# Nanobody variants against a DUF309 domain-containing protein

The target is a DUF309 domain-containing protein from Bacillales: MQRKYPEEYYQFFKKFNEGEYYECHDLLEEIWMIDKQNKFLQGLLQVAVAIYHFQTGNISGSRLLFHSAYKYLQPYRPKYWDLDLEPVIAYIEKALTYLPEEKRITIEEVKKINFPIVKLHLDEGE

The starting nanobody, numbered sequentially like the target, is: DVQLVESGGGLVQPGGSLRLSCAASESTISNYLMAWYRQGPGEQRELVAVINSAGNADYADSVKGRFTISRDNAKNMVYLLMSNLRPEDTAVYYCNRLEANPWGQGTQVTVSS

A model of the two together, with the target as the first chain:
């Protein structure tokens, strides 16, 4: 086997790190079709979708999804599937502090917020 | 491609209840994160509830304690039970794979005395 994880897992990080959060929707769902109880992958997808909802001005949706991702990822700390979860958890906590009070804002208002960015990397051994 | 059809909307008095249904066809939805959104008059869509493939749910603060999302994977259905309805809940309600699919027609909920 040339790779330790399904190809969609690696493609998720590629798209995520490129800021292609909308394109992340389908990638992890293909993996968990076999294991519907896999909260790690669902939580991880929800981080990407939460960022996407923020970018479209849907603040209440972004907040909901960040809180959900935070909850789902806790049992997998500190590291799972070669992903260090501490940077992910820290990112979620930071991102939540940047969300404005309004349930929805305009795209122009989104552009004025210096929303935090995180890059995620697997720590795979050779 | 999954096709999603919303139903169950209607006119209800404040404090009333409604149950919305989302029927999926062409593909099964049992492994998808599914959600309900709403769009009020002159508003953009708002995410109100999400349910994961295992049936765990999370809600927007505006509807917590009043709305319940559920799913029946055997019937390929998602539901939204709305209780203690308020005039501000008036909207077209849509179900969706967290914006991964085209939007359906939605179902109108009107809360008025």
């Amino acid at each position: 086997m040339q790779r330790k994880y399904p190809e969609e897992y690696y493609q998720f990080f590629k798209k995520f790190n490129e800021g292609e959060y909308y394109e992340c929707h389908d990638l992890l769902e293909e993996i968990w079709m076999i294991d519907k109880q896999n909260k790690f992958l669902q939580g991880l997808l929800q981080v990407a979708v939460a960022i996407y909802h923020f970018q479209t001005g849907n603040i209440s949706g972004s907040r909901l999804l960040f809180h959900s991702a935070y909850k789902y990822l806790q049992p997998y700390r500190p590291k799972y599937w070669d992903l260090d979860l501490e940077p992910v958890i820290a990112y979620i906590e930071k991102a939540l502090t940047y969300l404005p009070e309004e349930k929805r804002i305009t795209i122009e208002e989104v552009k004025k917020i210096n929303f935090p960015i995180v890059k995620l990397h697997l720590d795979e051994g050779e | 491609d999954v096709q999603l059809v919303e139903s169950g909307g209607g006119l209800v008095q404040p404090g009333g209840s409604l149950r919305l249904s989302c029927a999926a066809s062409e593909s099964t939805i049992s492994n998808y994160l599914m959600a309900w959104y709403r769009q009020g008059p002159g508003e953009q869509r708002e995410l109100v509830a999400v349910i994961n493939s295992a049936g765990n749910a999370d809600y927007a603060d505006s509807v917590k304690g009043r709305f319940t999302i559920s799913r029946d994977n055997a019937k390929n259905m998602v539901y939204l039970l709305m209780s203690n309805l308020r005039p501000e809940d008036t909207a077209v309600y849509y179900c969706n794979r967290l914006e991964a699919n085209p939007w359906g027609q939605g179902t109108q909920v009107t809360v008025s005395s």

All structures and binding outcomes here are computed predictions, not laboratory measurements.

## N56R

Q: The binder's Asn56, in CDR2, rests against target Tyr72. What does arginine do here?

A: Predicted affinity decreases sharply, so the starting sequence remains the working design. No reliable binding pose emerges, leaving the cause unclear.

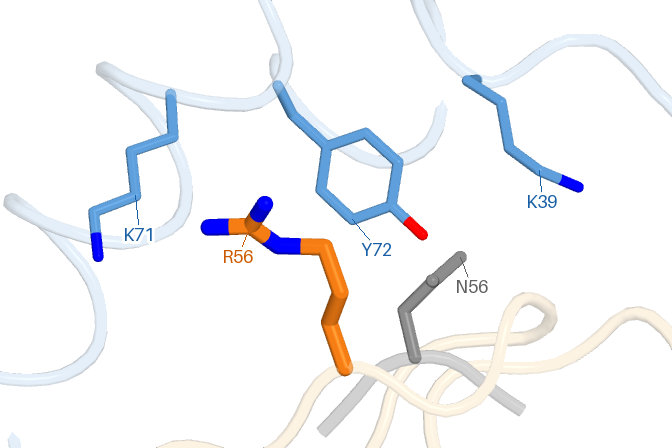
N56R near target Lys39, Lys71 and Tyr72, with the old side chain gray, the new one orange and target residues blue. Each close-up shows one of several predicted models, with close polar atoms joined by dashes; the description keeps to bonds found in a majority of the models.

## D58K and E99Y

Q: The binder's Asp58, in CDR2, hydrogen-bonds to target Ser68 and Tyr72 and pairs with Lys71. Its Glu99, in CDR3, touches target His53 and makes a backbone hydrogen bond to Tyr22. How do lysine and tyrosine fare?

A: The pair is predicted to be very harmful and is dropped. The pose is uncertain; lysine might repel target Lys71, but neither change is isolated.

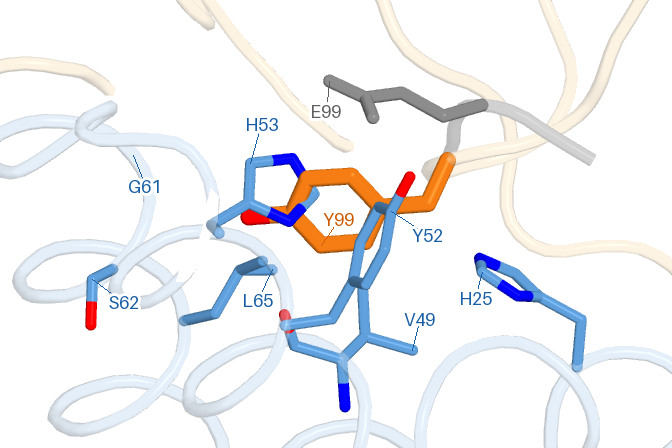
E99Y laid onto the earlier pose, near target His25, Tyr52 and His53.

## R97K

Q: In CDR3, Arg97 forms salt bridges with target Asp26 and Glu29. What if lysine supplies the charge?

A: Predicted affinity decreases steeply, and arginine stays. No dependable pose remains. Lysine's small amino group may not span these acids as arginine's broad guanidinium does.

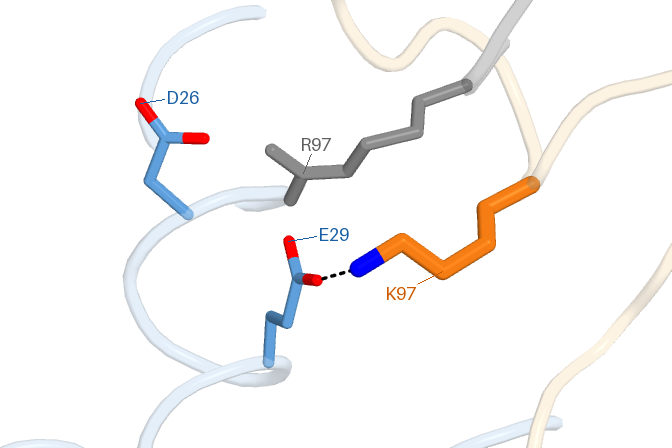
R97K beside target Asp26 and Glu29.

## A57D

Q: CDR2's Ala57 only grazes target Lys71 and Tyr72. How does aspartate compare?

A: It is predicted to be very harmful and is discarded. The pose becomes unreliable, which alanine's faint contacts do not explain.

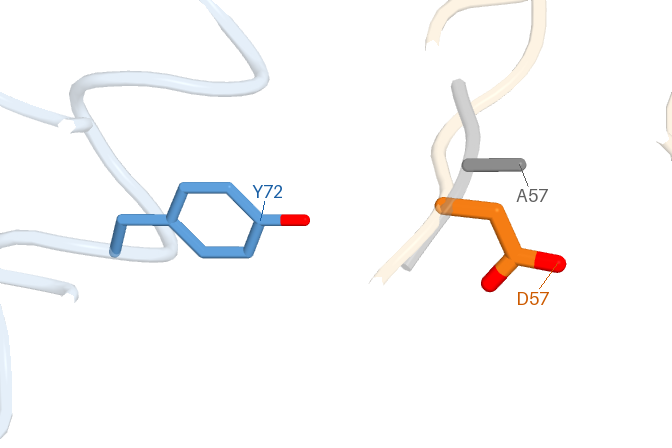
A57D near target Tyr72.

## N31L and N52E

Q: In CDR1, Asn31 lies against target Met33 and hydrogen-bonds through its backbone to Trp32. In CDR2, Asn52 touches target Gln42. What follows from leucine and glutamate?

A: A large decrease in predicted affinity rules out this variant. With no trustworthy pose, either change could be responsible.

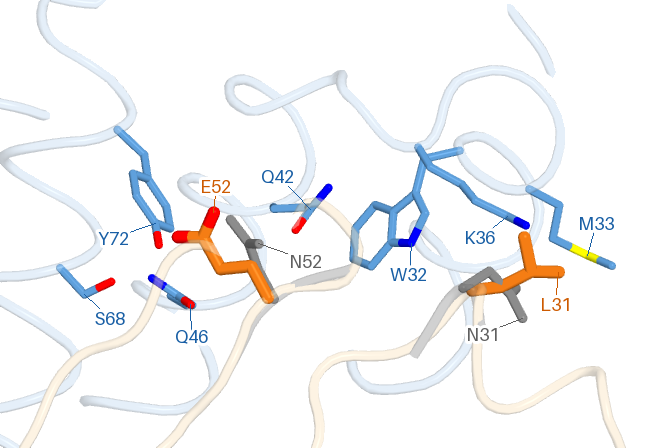
N31L and N52E laid onto the earlier pose, near target Trp32, Met33 and Gln42.

## L98F

Q: CDR3's Leu98 nestles against target Val49 and Leu65, its backbone hydrogen-bonding to His25. What about phenylalanine?

A: Predicted affinity decreases greatly, so leucine stays. The complex cannot be placed reliably; perhaps a rigid ring is too bulky for this hydrophobic patch.

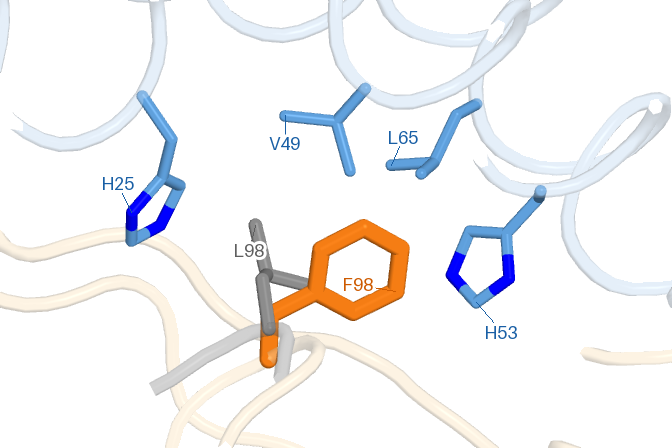
L98F among target His25, Val49, His53 and Leu65.

## D58E and E99P

Q: The binder's Asp58 engages target Ser68, Lis71 and Tyr72, while its Glu99 meets target Tyr22 and His53. What do a longer acid and a proline do?

A: Together they are predicted to be very harmful and are dropped. No convincing pose appears. Glutamate may overreach, or proline may distort CDR3.

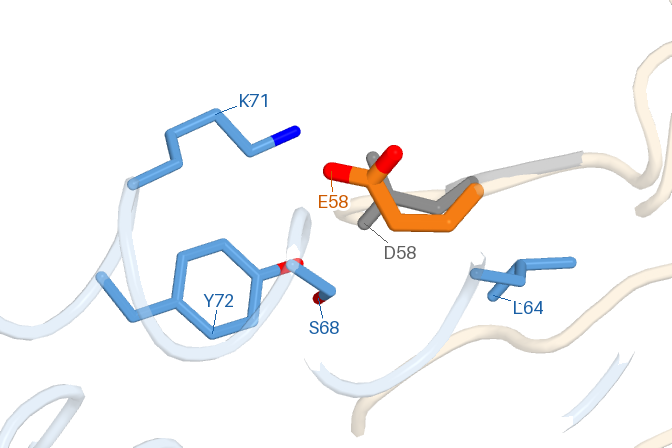
D58E laid onto the earlier pose, near target Ser68, Lys71 and Tyr72.

## D58Y

Q: What if only Asp58 changes, presenting tyrosine to target Ser68, Lys71 and Tyr72?

A: Predicted affinity decreases sharply, and aspartate stays. The pose is doubtful, possibly because the ring crowds the target helix.

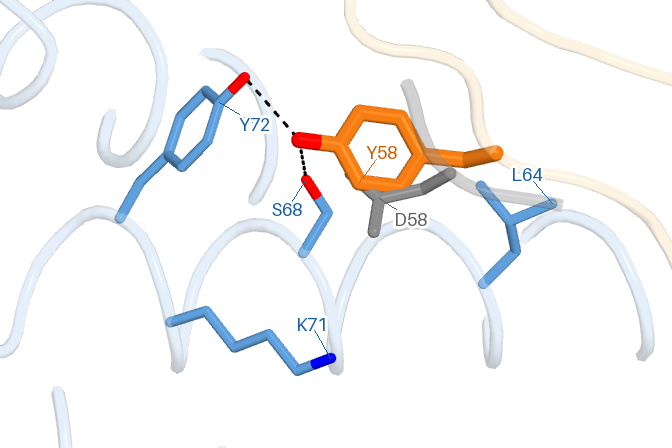
D58Y facing target Leu64, Ser68, Lys71 and Tyr72.

## D58I

Q: How does isoleucine fare in place of Asp58, against the same target residues?

A: This too is predicted to be very harmful and is rejected, again without a reliable pose. Isoleucine's side chain cannot hydrogen-bond to target Ser68, suggesting that the site prefers something short and polar.

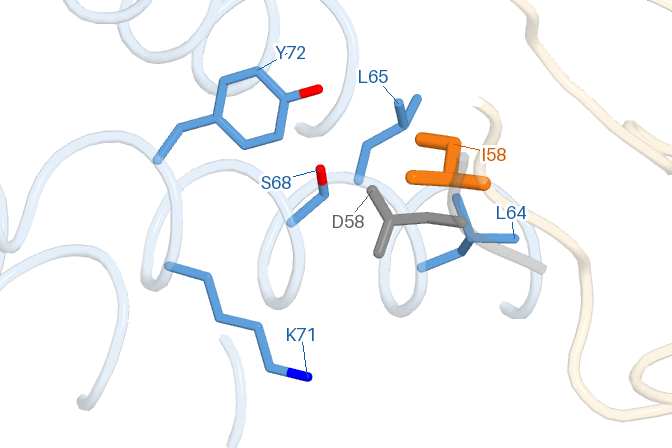
D58I near target Leu64, Ser68 and Lys71.

## N52D

Q: The binder's Asn52 leans on target Gln42. What happens when its amide becomes an acid?

A: Predicted affinity increases, and this variant becomes the working design. Asp52 forms a salt bridge with target Lys39 and both touches and hydrogen-bonds to Tyr72. The binder's Asn56 and Asp58 lose their respective packing and hydrogen bond with that tyrosine. Adding charge without bulk probably outweighs those losses.

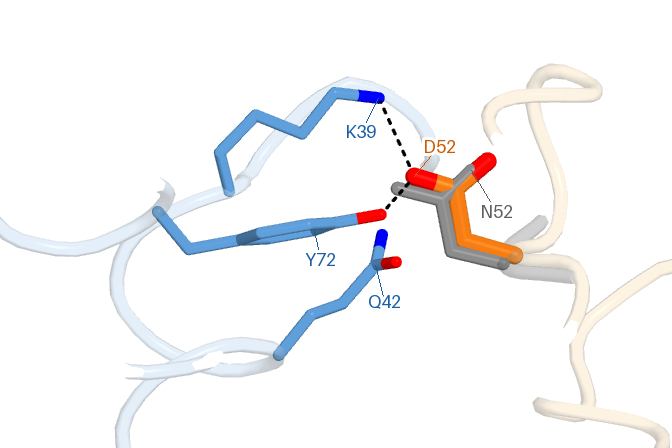
N52D among target Lys39, Gln42 and Tyr72.

## R97Y

Q: The binder's Arg97 still pairs with target Asp26 and Glu29. What does tyrosine do there?

A: Predicted affinity decreases heavily, so arginine is retained. No secure pose forms. Considered alongside lysine, this suggests that arginine's charge and shape both matter.

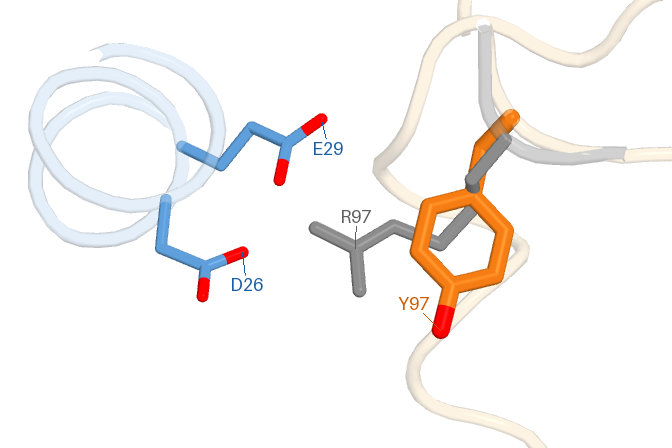
R97Y laid onto the earlier pose, beside target Asp26 and Glu29.

## N31T, L33F, D52S and R97S

Q: The binder's Asn31 meets target Trp32 and Met33, and its CDR1 neighbour Leu33 touches target Trp32 and Gln46. Its Asp52 engages target Lys39 and Tyr72, and its Arg97 target Asp26 and Glu29. What if all four change?

A: The combination is predicted to be very harmful and is abandoned. The pose is unresolved. The serines cannot form salt bridges, a plausible cause, though no change is isolated.

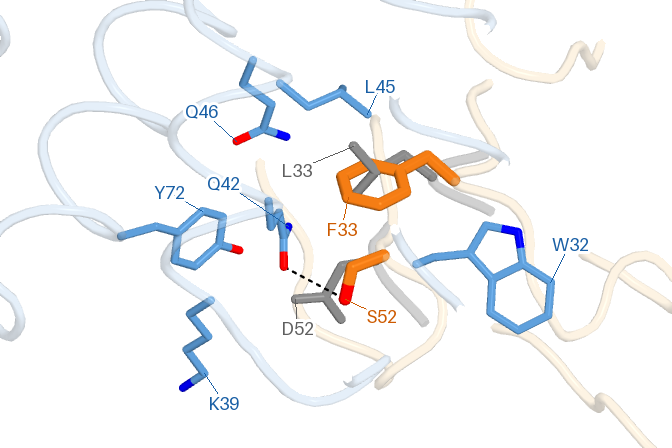
L33F and D52S near target Trp32, Lys39, Gln46 and Tyr72.

## N31H and S53T

Q: The binder's Asn31 contacts target Trp32 and Met33, while CDR2's Ser53 hydrogen-bonds to target Gln42 and the Lys36 backbone. How do histidine and threonine compare?

A: They are predicted to be helpful, and both enter the working design. Each keeps its predecessor's contacts, so these do not explain the gain or show which change provides it.

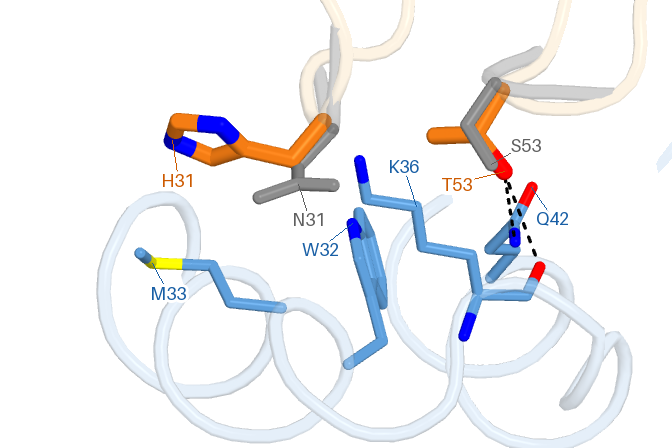
N31H and S53T beside target Trp32, Met33, Lys36 and Gln42.

## E99T and A100S

Q: In CDR3, Glu99 rests on target His53 and Ala100 on target His25. What comes of threonine and serine?

A: Predicted affinity decreases greatly, and neither is kept. Thr99 touches target His25 instead, and Ser100 hydrogen-bonds to target Tyr22 and Asp26. Binder Glu43 gains a salt bridge with target Arg104, but binder His31 and Tyr37 lose hydrogen bonds to target Trp32 and His53, respectively. The interface apparently shifts, perhaps costing more than the new bonds return.

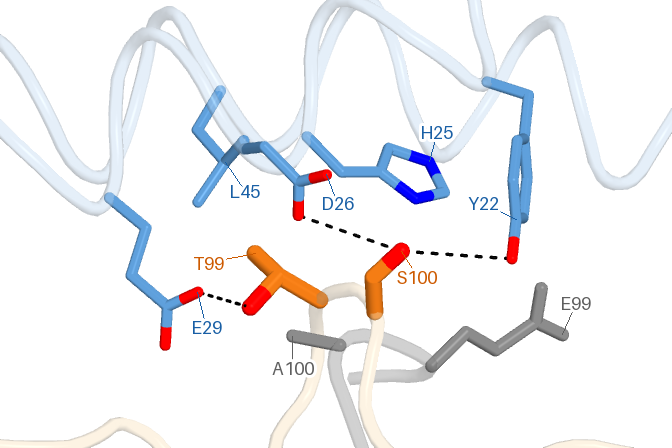
E99T and A100S near target Tyr22, His25 and Asp26, with the old binder laid onto the new pose.

## H31N, D58S, E99L and A100R

Q: The binder's His31 meets target Trp32 and Met33, and its Asp58 engages target Ser68 and Lys71. Its Glu99 and Ala100 touch target His53 and His25, respectively. What do these four replacements bring?

A: Predicted affinity increases, and all join the working design. The restored Asn31 keeps the same contacts. Ser58 holds target Ser68 but gives up the Lys71 salt bridge, so a charge here appears dispensable. Leu99 lies against target Tyr52 and His53. Arg100 pairs with target Asp26, rests on Tyr22 and His25, and hydrogen-bonds to the Tyr22 backbone. The richer CDR3 contacts may explain the gain, though no change is tested alone.

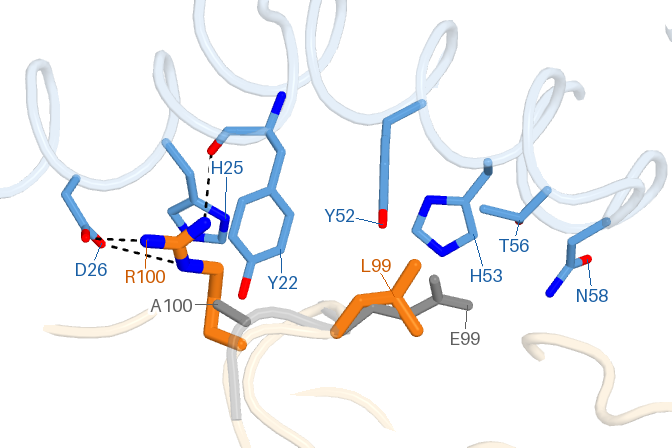
E99L and A100R among target Tyr22, His25, Asp26, Tyr52 and His53.

## Y32R and N56R

Q: CDR1's Tyr32 rests against target Glu29, and CDR2's Asn56 now only brushes target Lys39 and Tyr72. What does arginine at both positions do?

A: The pair is predicted to be harmless but no real improvement, so the working design stands. Arg32 forms a salt bridge with target Glu29, while Arg56 presses against the like-charged target Lys39. Attraction and repulsion may cancel. N56R's earlier penalty therefore seems to depend on the surrounding sequence.

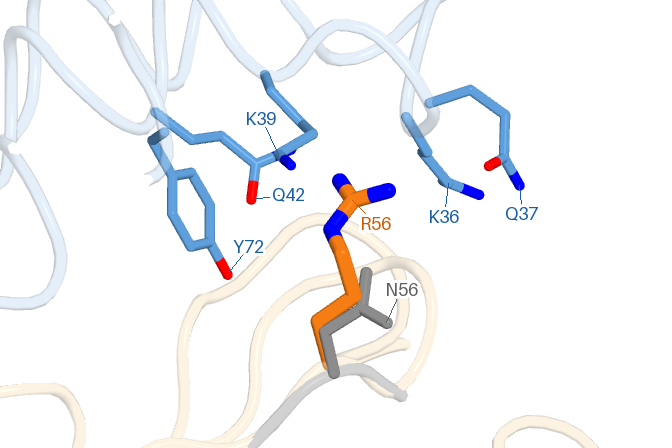
N56R near target Lys36, Lys39 and Tyr72.

## What the target wants from a binder

The best design carries N52D, S53T, D58S, E99L and A100R: DVQLVESGGGLVQPGGSLRLSCAASESTISNYLMAWYRQGPGEQRELVAVIDTAGNASYADSVKGRFTISRDNAKNMVYLLMSNLRPEDTAVYYCNRLLRNPWGQGTQVTVSS

Its predicted affinity is far above the start's, and its interface is modelled with confidence.

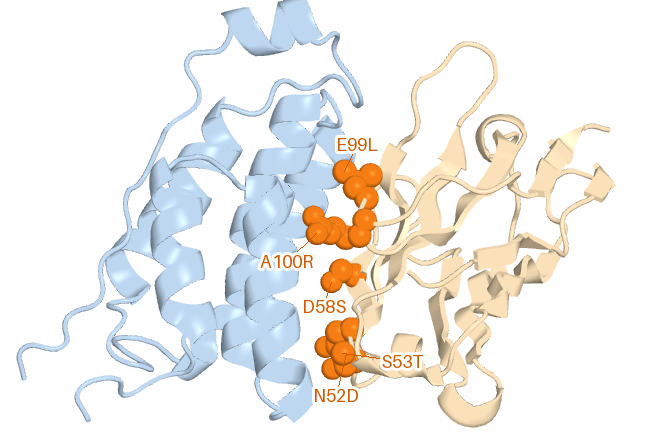
The final complex, with the target pale blue, the binder pale orange and side chains that differ from the start as orange spheres.

In CDR3, the predictions favor Arg97 and Arg100 facing the acidic patch of target Asp26 and Glu29, with leucines at 98 and 99 against target His25, Tyr52 and His53. In CDR2, they favor short polar residues: Asp52, Thr53 and Ser58 hydrogen-bond to target Tyr72, Gln42 and Ser68, respectively. Support for binder positions 53, 58, 99 and 100 comes from combined changes.

CDR1's Asn31, Tyr32 and Leu33 cover target Glu29, Trp32 and Met33. The framework contributes Tyr37, hydrogen-bonded to target His53, hydrophobic Leu47 against target Leu64 and Leu65, and acidic Glu43 and Glu46 paired with target Arg104.

The predictions argue against replacing the binder's Arg97, even with lysine, and against phenylalanine at 98, aspartate at 57, or bulky or hydrophobic side chains at 58.